Biochemist: Which surface of the SAM-dependent methyltransferase from Cellvibrionaceae does this small three-helix binder cover? Enzymes of this class move a methyl group from S-adenosylmethionine onto other molecules. The sequences come first.

Target, possibly one domain of the full protein: MEADRVRWDKRFDERPLTQPSVPAFFVEQSVSLPWGRALDVASGDGAVALWFARQGYDVTAMDISSVALSRLQGFADQEKLLINCKNIDLDDRSALETGLTETYELICLAHFKPSQELLEFLGSCLAPGGQLLLSTFNLQHHQHNGFSKRFCLTPGEFQSSVDGLHCVHYQSVRRGDSFMDDYRWQCSS

Starting binder: NEEELIEWARRRLRAILRRYRETGDEEAFDIYISFFRERAGLQGPDVSREILAAIREVEEEVRQ

This is the structural model for those sequences.
């Protein structure tokens, strides 16, 4: 009895500390996003994937690192969450096309600079009314923190030039020591 | 579209029920029911009503 209580207390105390921190943009947008199937692209160990799984989404997380996905699955198992993990290289278009057989109401990219071609492909994977979200480092993050410039978004670079997607939200914002550009697109049709 | 969302939600709830029947993990079942109840409350009234009904259906099946 006392041993069981101590074990549960320890588990409860550890749960918030074992959760990777979800980027604020996804939390800020959550209430207005379409519910259903969600795809976390370049998920790492799953901050975004876990956040949306806790919101009742049917989540698929993809990443090139099987180690990251194994960590993600471990976190999901601890919380009894169902997340579909796919080990895919984002530079391999054939693997992407073969691996993504569904459409998604929500597609997310966090801390990853996509090419325009990747964004357009992901847009084609959106269900009707689906939305694509991006939050990653901008040039100010390079300027202030020395983060590699080639992985930083330049001001407004995806605001008006991505075929099949209509940009409905763009901002440049500082969150603590991070300087981020946030995008939300709506599927054109 | 609302009909597709409702159909998806019903299929997902059945998968959650199947997981419960295979594992006996009541905590996992309750967590997902709680998620669906919360998300249903964020939908429009027609969608919410259909999803809440689907939740009750799987909850009753757990007792059998």
């Amino acid at each position: 009895m006392e041993a069981d209580r101590v074990r549960w207390d320890k588990r409860f105390d550890e749960r918030p500390l074992t959760q990777p921190s979800v980027p604020a943009f996804f939390v800020e947008q959550s209430v207005s996003l379409p519910w259903g199937r969600a795809l976390d692209v370049a998920s790492g160990d799953g901050a975004v994937a876990l956040w949306f799984a806790r919101q009742g989404y049917d989540v698929t997380a993809m990443d090139i690192s099987s180690v990251a996905l194994s960590r993600l699955q471990g976190f999901a198992d601890q919380e009894k969450l169902l997340i579909n993990c796919k080990n895919i290289d984002l530079d391999d278009r054939s693997a992407l096309e073969t691996g993504l057989t569904e459409t998604y109401e929500l597609i997310c990219l966090a801390h990853f600079k996509p090419s325009q071609e990747l964004l357009e492909f992901l847009g084609s994977c959106l269900a009707p009314g689906g939305q694509l979200l991006l939050s990653t480092f901008n040039l100010q993050h390079h300027q202030h923190n020395g983060f590699s410039k080639r992985f930083c978004l330049t001001p407004g670079e995806f605001q008006s030039s991505v075929d099949g997607l209509h940009c409905v939200h763009y901002q440049s914002v500082r969150r603590g020591d991070s300087f981020m550009d946030d995008y939300r697109w709506q599927c054109s049709s | 579209n609302e009909e597709e969302l409702i159909e998806w939600a019903r299929r997902r709830l059945r998968a959650i029920l199947r997981r419960y029947r295979e594992t006996g993990d009541e905590e996992a079942f309750d967590i997902y029911i709680s998620f669906f109840r919360e998300r249903a409350g964020l939908q429009g009234p027609d969608v919410s009503r259909e999803i809440l009904a689907a939740i009750r259906e799987v909850e009753e099946e757990v007792r059998q």

Structural biologist: It covers a patch built mostly from loops and strand ends. On the target, Trp35 and Gly36 sit beside Arg37 and Asp58, the Arg54 to Tyr57 stretch lies next to them, and Lys80, Leu81 and Leu82 form the far edge. The binder's helices 1 and 2 do most of the work, while helix 3 adds Ile51 against Trp35. Everything here, structures and outcomes alike, is computed, and nothing has been measured.

Biochemist: The first mutant pairs R19S in helix 1 with R39W in helix 2. How does it fare?

Structural biologist: It is much inferior by the score, so the starting binder stays the working design. There, the binder's Arg19 bonds through its side chain to the backbone of target Lys80 and touches Leu82. Arg39 lies against target Trp35, Gln55 and Tyr57, with a hydrogen bond to Tyr57. The mutant has no reliable predicted placement, so its new contacts can't be read. Losing two positive, hydrogen-bonding side chains probably hurts, but the pair can't be separated.

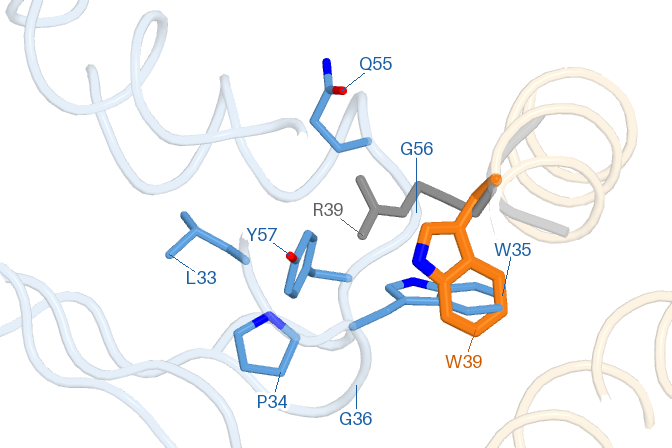
Close-up of R39W laid onto the earlier design's pose, old side chain gray and new one orange, with target residues including Trp35, Gln55 and Tyr57 in blue. Each close-up shows one of several predicted models, with close polar atoms joined by dashes; the text counts only contacts that most of the models share.

Biochemist: What if only that helix 2 position changes, as R39I?

Structural biologist: On its own, R39I is predicted to impair binding severely, and the working design stands. Again the model can't place the mutant with confidence. Isoleucine is greasy and uncharged, so it can't make the hydrogen bond that Arg39 makes to the target's Tyr57, which is a likely part of the loss.

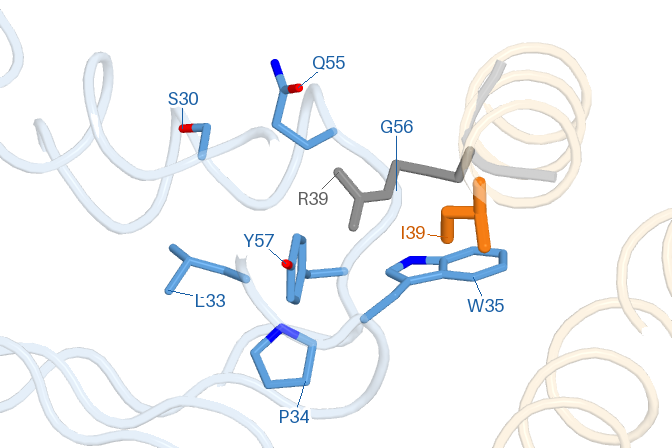
Close-up of R39I laid onto the earlier design's pose, near target residues Trp35, Gln55 and Tyr57.

Biochemist: Next come W8F in helix 1 and F36M in helix 2, together.

Structural biologist: This mutant is inferior by the score and is not kept. The binder's Trp8 touches target Trp35, Gly36, Arg37 and Asp58; Phe8 keeps all of these but Arg37, perhaps because its ring is smaller. Met36 still rests on Trp35, as Phe36 did. Elsewhere, the binder's Asp25 loses its packing against Lys80 and Phe35 loses Gly56, while Arg11 ends up near target Arg37, a pairing of like charges. Neither change can be blamed alone.

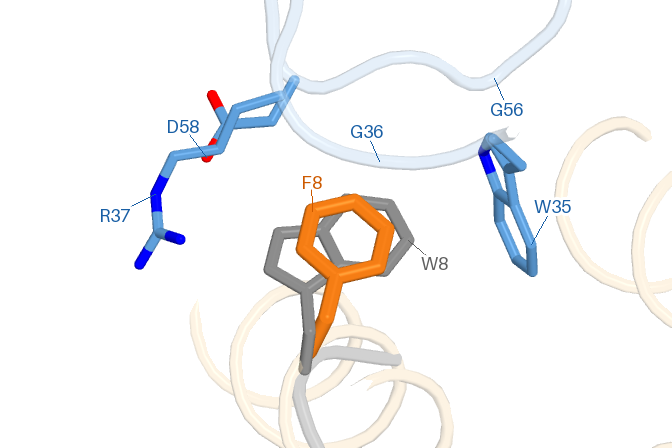
Close-up of W8F in the mutant that also carries F36M, with target residues Trp35, Gly36, Arg37 and Asp58.

Biochemist: And W8F combined with Y32N, in helix 2?

Structural biologist: That pair is also predicted to impair binding, so the working design is unchanged. Phe8 again gives up Arg37. The binder's Tyr32 lies on target Leu81 and Leu82 and bonds to the backbone of Leu82; Asn32 instead bonds to the backbone of Lys80 and leaves both leucines. Arg12 gains a bond to Leu82's backbone and Gln43 reaches Trp35, yet the total still falls. Asparagine is small and polar, which plausibly suits the two leucines less well than a tyrosine ring.

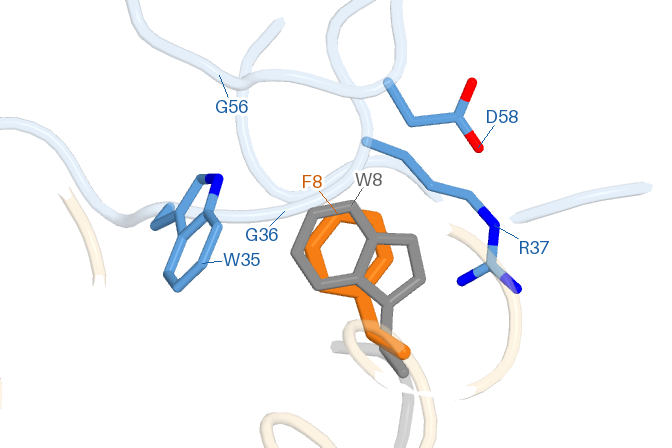
Close-up of W8F in the mutant that also carries Y32N, with target residues Trp35, Gly36, Arg37 and Asp58.

Biochemist: Now R19F in helix 1 with F35V in helix 2.

Structural biologist: By the score it is inferior, and it is set aside. Phe19 still meets target Leu82 but loses Arg19's bond to the backbone of Lys80, which a phenylalanine side chain has no polar group to replace. At position 35, Phe lies on target Arg54, Gly56 and Leu81, whereas Val makes only slight contact with Arg54, Gln55 and Gly56. The binder's Ile31 also lets go of Lys80, and Arg39 of Tyr57. The two changes remain entangled.

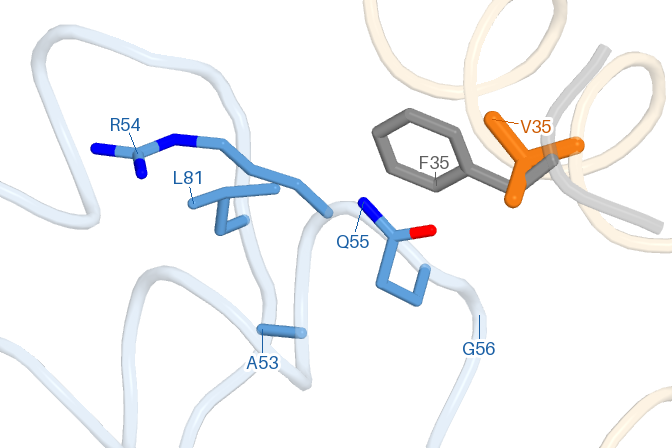
Close-up of F35V in the mutant that also carries R19F, with target residues Arg54, Gln55, Gly56 and Leu81.

Biochemist: R12Q in helix 1 and R39M in helix 2?

Structural biologist: Much inferior by the score, so nothing carries forward. The binder's Arg12 forms a salt bridge with target Asp58, and neutral glutamine can't. Arg39's contacts are put at risk as well. With no dependable pose for the mutant, the share owed to each change stays open.

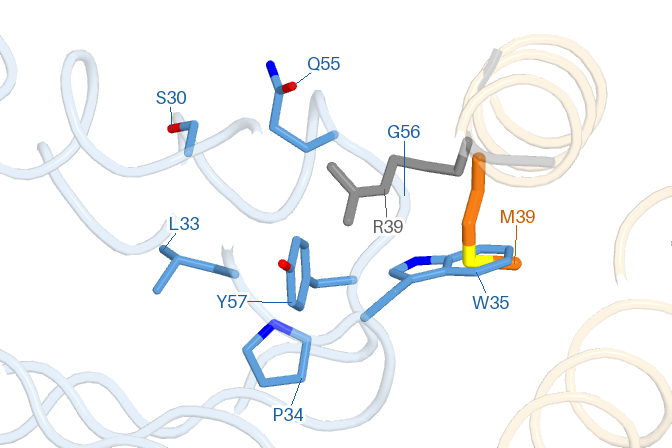
Close-up of R39M laid onto the earlier design's pose, near target residues Trp35, Gln55 and Tyr57.

Biochemist: Position 35 again, this time alone: F35I.

Structural biologist: F35I is far superior by the score and becomes the working design. The contacts don't explain why. Ile35 only grazes target Ala53, Arg54, Gln55, Gly56 and Leu81, where Phe35 pressed more firmly on three of them. The binder's Trp8 also leaves Arg37, and Arg39 no longer packs against Tyr57. The gain belongs to this one change, but its cause is not visible at the interface.

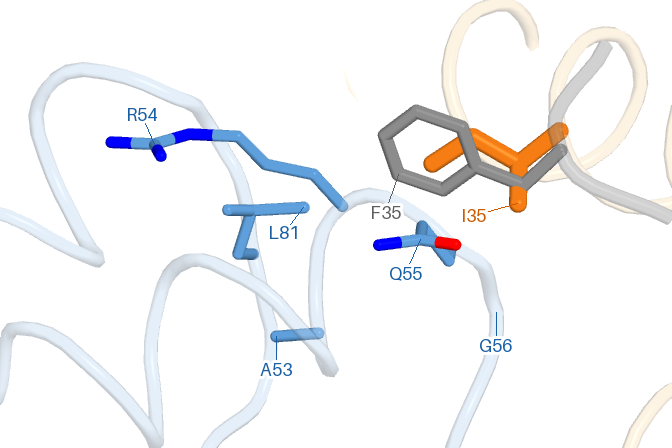
Close-up of F35I, with target residues Ala53, Arg54, Gln55, Gly56 and Leu81.

Biochemist: On that background, R12F in helix 1 goes in with Y32N in helix 2.

Structural biologist: The mutant comes out level with the working design, which therefore stays. Phe12 still touches target Asp58 but has no charge for a salt bridge. Asn32 bonds to the backbone of Lys80 and keeps Leu82, though not Leu81. Arg39 loses a bond to the backbone of Gln55 but touches Tyr57 again, while Trp8 regains Arg37 and Ala40 meets Trp35. Gains and losses may simply offset each other.

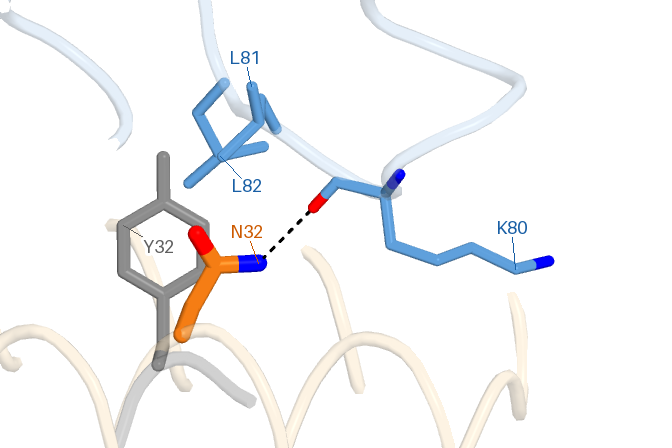
Close-up of Y32N in the mutant that also carries R12F, with target residues Lys80, Leu81 and Leu82.

Biochemist: R12F returns, now with I31T in helix 2.

Structural biologist: This one is predicted to impair binding severely, and it is dropped. Phe12 touches target Asp58 and Leu82, without the salt bridge. The binder's Ile31 rests on Lys80, and Thr31 has no lasting contact with the target. Threonine is smaller and more polar, so it may cover the lysine's carbon chain less well. The regained contact between Trp8 and Arg37 doesn't rescue the mutant, and the pair leaves the blame shared.

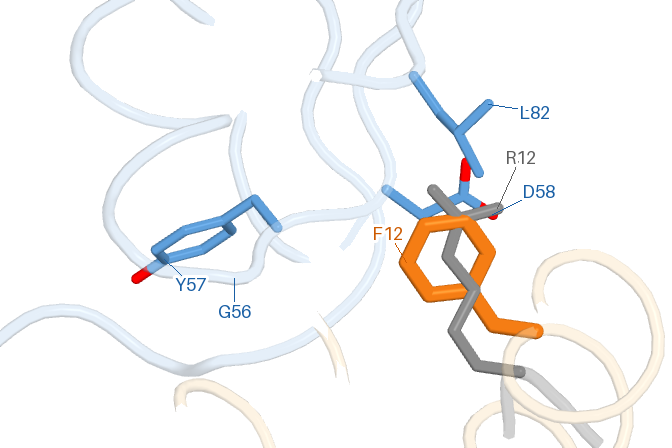
Close-up of R12F in the mutant that also carries I31T, with target residues Tyr57, Asp58 and Leu82.

Biochemist: Two helix 2 changes next, E27Y and Y32I.

Structural biologist: Far inferior by the score; the working design holds. The binder's Glu27 sits by target Lys80, a pairing of opposite charges that tyrosine would end. Isoleucine at 32 could still offer grease to Leu81 and Leu82, but not the side-chain bond to Leu82's backbone. The mutant's pose is too uncertain to show which loss matters more.

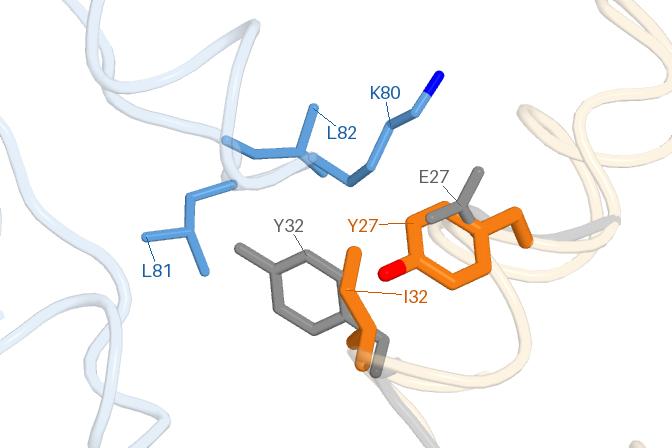
Close-up of E27Y and Y32I laid onto the earlier design's pose, near target residues Lys80, Leu81 and Leu82.

Biochemist: W8F comes back, joined by A15K, also in helix 1.

Structural biologist: Together they are superior by the score, and both enter the working design. Trp8 has already lost Arg37 on this background, so Phe8 keeps the same target neighbours: Trp35, Gly36 and Asp58. Ala15 has no contact, while Lys15 lightly reaches Leu82 and Asn84, probably because it is longer. Ile51 packs against Trp35 again, though Arg11 sits near the like-charged Arg37. The credit can't be divided between the two.

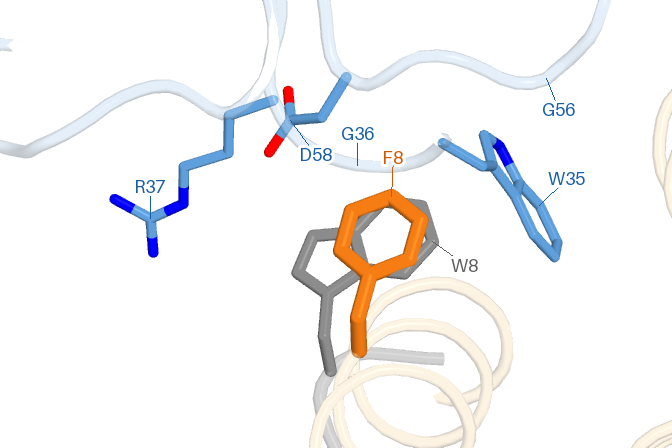
Close-up of W8F in the mutant that also carries A15K, with target residues Trp35, Gly36, Arg37 and Asp58.

Biochemist: F36M, in helix 2, is now tried by itself.

Structural biologist: Alone, it is inferior by the score and goes no further. Met36 still rests on target Trp35, and Gln43 joins it there, but Arg39 loses its packing on Gln55. Methionine has no aromatic ring to set against the tryptophan, which may be the cost.

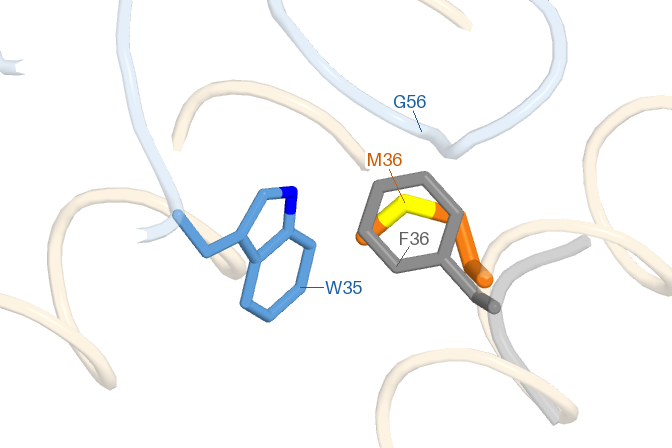
Close-up of F36M, with target residues Trp35 and Gly56.

Biochemist: Same position, but charged: F36K?

Structural biologist: F36K is predicted to impair binding severely, so Phe36 remains. No trustworthy placement emerges for the mutant. Putting a positive charge where a greasy ring meets the target's Trp35 is a plausible reason.

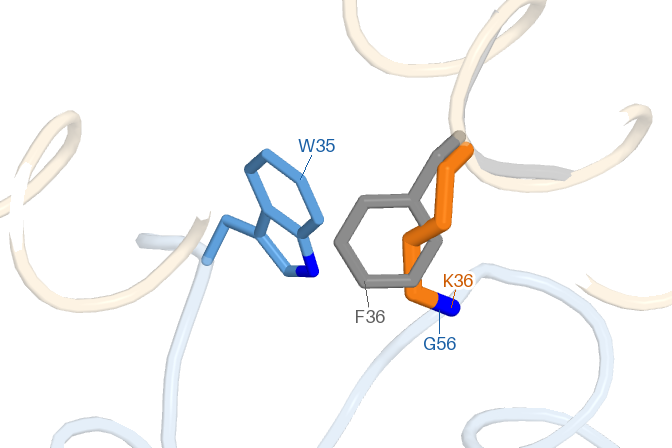
Close-up of F36K laid onto the earlier design's pose, near target residues Trp35 and Gly56.

Biochemist: R18A in helix 1 and S48A in helix 3?

Structural biologist: No real difference by the score, and the working design is retained. Neither Arg18 nor Ser48 has a lasting contact with the target, and neither alanine gains one, which fits the flat result.

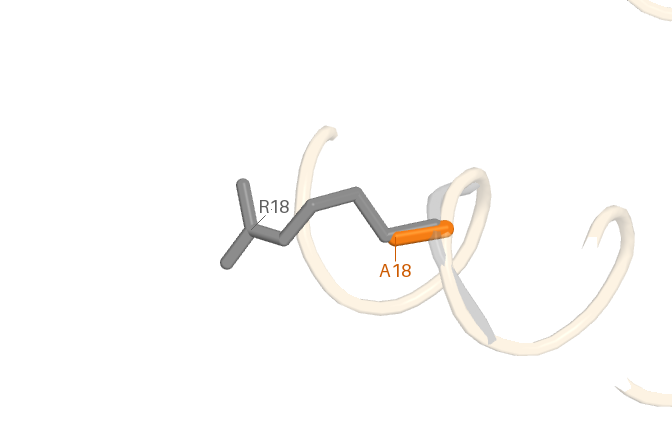
Close-up of R18A in the mutant that also carries S48A, with no target residue close enough to be drawn.

Biochemist: I31T and Y32N, neighbours in helix 2, change together.

Structural biologist: They are predicted to impair binding, and neither is adopted. Thr31 does keep target Lys80 this time. Asn32 trades the bond to Leu82's backbone for one to Lys80's and loses Leu81. New contacts appear, including a salt bridge from Lys15 to Asp58, but Arg19 and Arg39 lose their bonds to the backbones of Lys80 and Gln55. Two smaller, more polar side chains may hold this edge less well.

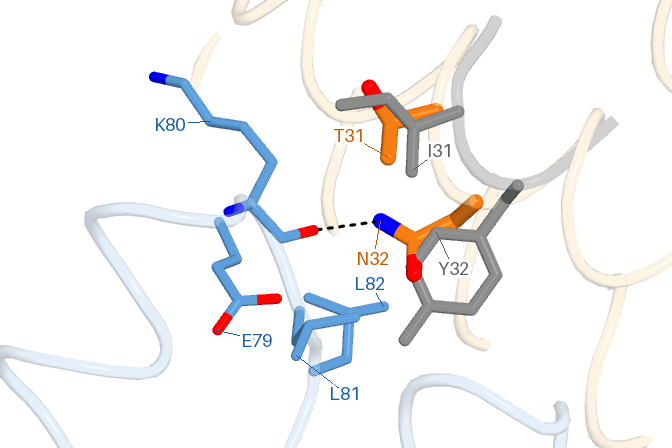
Close-up of I31T and Y32N, with target residues Glu79, Lys80, Leu81 and Leu82.

Biochemist: E27R and I35V, both in helix 2?

Structural biologist: The mutant is inferior by the score and is left behind. Glu27's light contact with target Lys80 disappears, as might be expected when arginine brings a like charge. Val35 still grazes Arg54, Gln55 and Gly56 but misses Ala53 and Leu81, and Ile51 leaves Trp35. Either change could contribute.

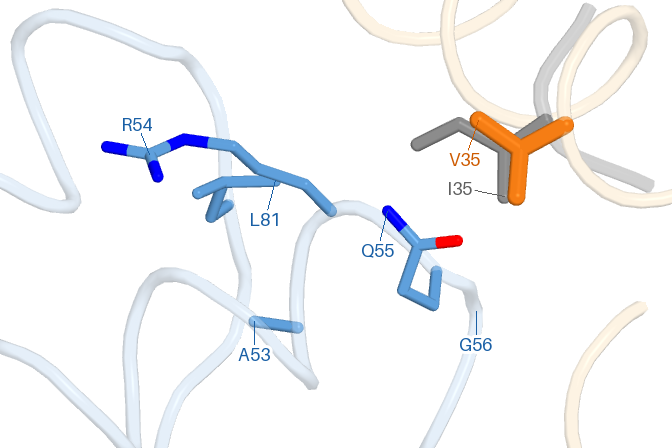
Close-up of I35V in the mutant that also carries E27R, with target residues Ala53, Arg54, Gln55, Gly56 and Leu81.

Biochemist: Last, F8R in helix 1 with A28S in helix 2.

Structural biologist: It is much inferior by the score, and the working design stays put. Arg8 bonds to the backbone of target Trp35 and forms a salt bridge with Glu105, and Ser28 bonds to the backbone of Lys80. But the whole pose shifts, and Arg19 and Arg39 lose their backbone bonds. The new polar contacts apparently don't repay what the aromatic ring and the old pose provided.

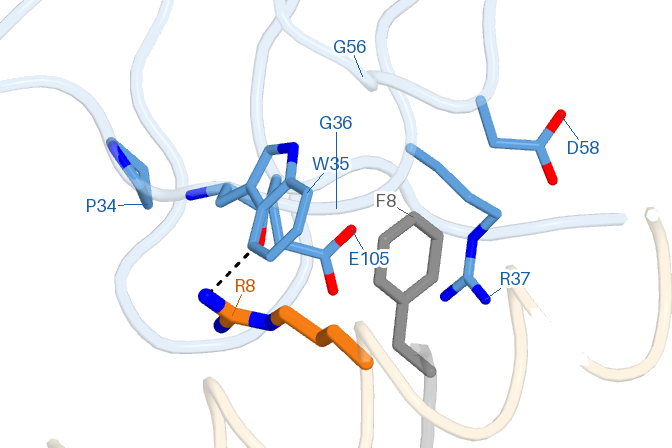
Close-up of F8R in the mutant that also carries A28S, with target residues Trp35, Gly36, Asp58 and Glu105.

Biochemist: So which design ends up best?

Structural biologist: The one carrying F35I, W8F and A15K, which is far superior to the start by the score and has a confidently predicted interface.

Final binder: NEEELIEFARRRLRKILRRYRETGDEEAFDIYISIFRERAGLQGPDVSREILAAIREVEEEVRQ

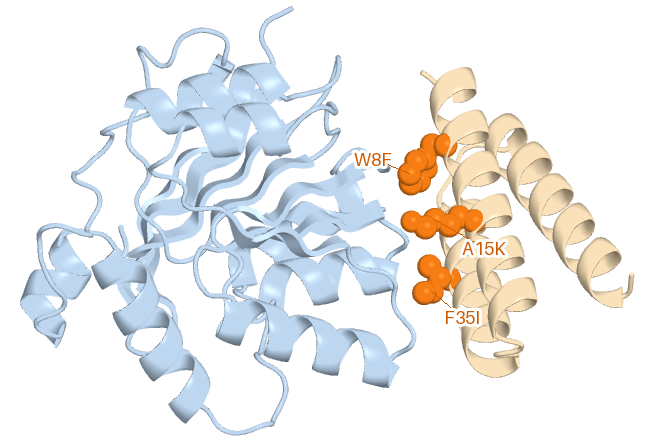
The whole final complex, target in pale blue and binder in pale orange, with the side chains that differ from the start shown as orange spheres.

Biochemist: What, then, does this target want from a binder?

Structural biologist: Around the target's Trp35, the predictions favor greasy side chains, with Leu5, Phe8, Phe36 and Ile51 gathered there. Phe36 is the clearest case, since methionine and lysine each do worse alone. Position 8 favors an aromatic ring; Phe serves well beside Lys15 and Ile35, while Arg fares badly, though it arrived with A28S.

Arg39 should stay: isoleucine alone is very costly, and the mutants with Trp or Met there fall just as hard. Arg12 offers Asp58 an opposite charge, but its value is less certain, because Phe12 appears in one level mutant and one much inferior one.

Along Lys80 to Leu82, the predictions favor keeping Arg19, Asp25, Glu27, Ile31 and Tyr32. No replacement tried at 19, 27, 31 or 32 gives a superior mutant, though each came with a partner. Position 35 favors isoleucine over phenylalanine for reasons the contacts don't reveal, and both mutants with valine there are inferior.

What to avoid is a positive charge at position 36 and, more tentatively, at 8 or 27, along with small polar side chains at 31 and 32. Positions 18 and 48 lie off the interface, and changing them to alanine makes no predicted difference.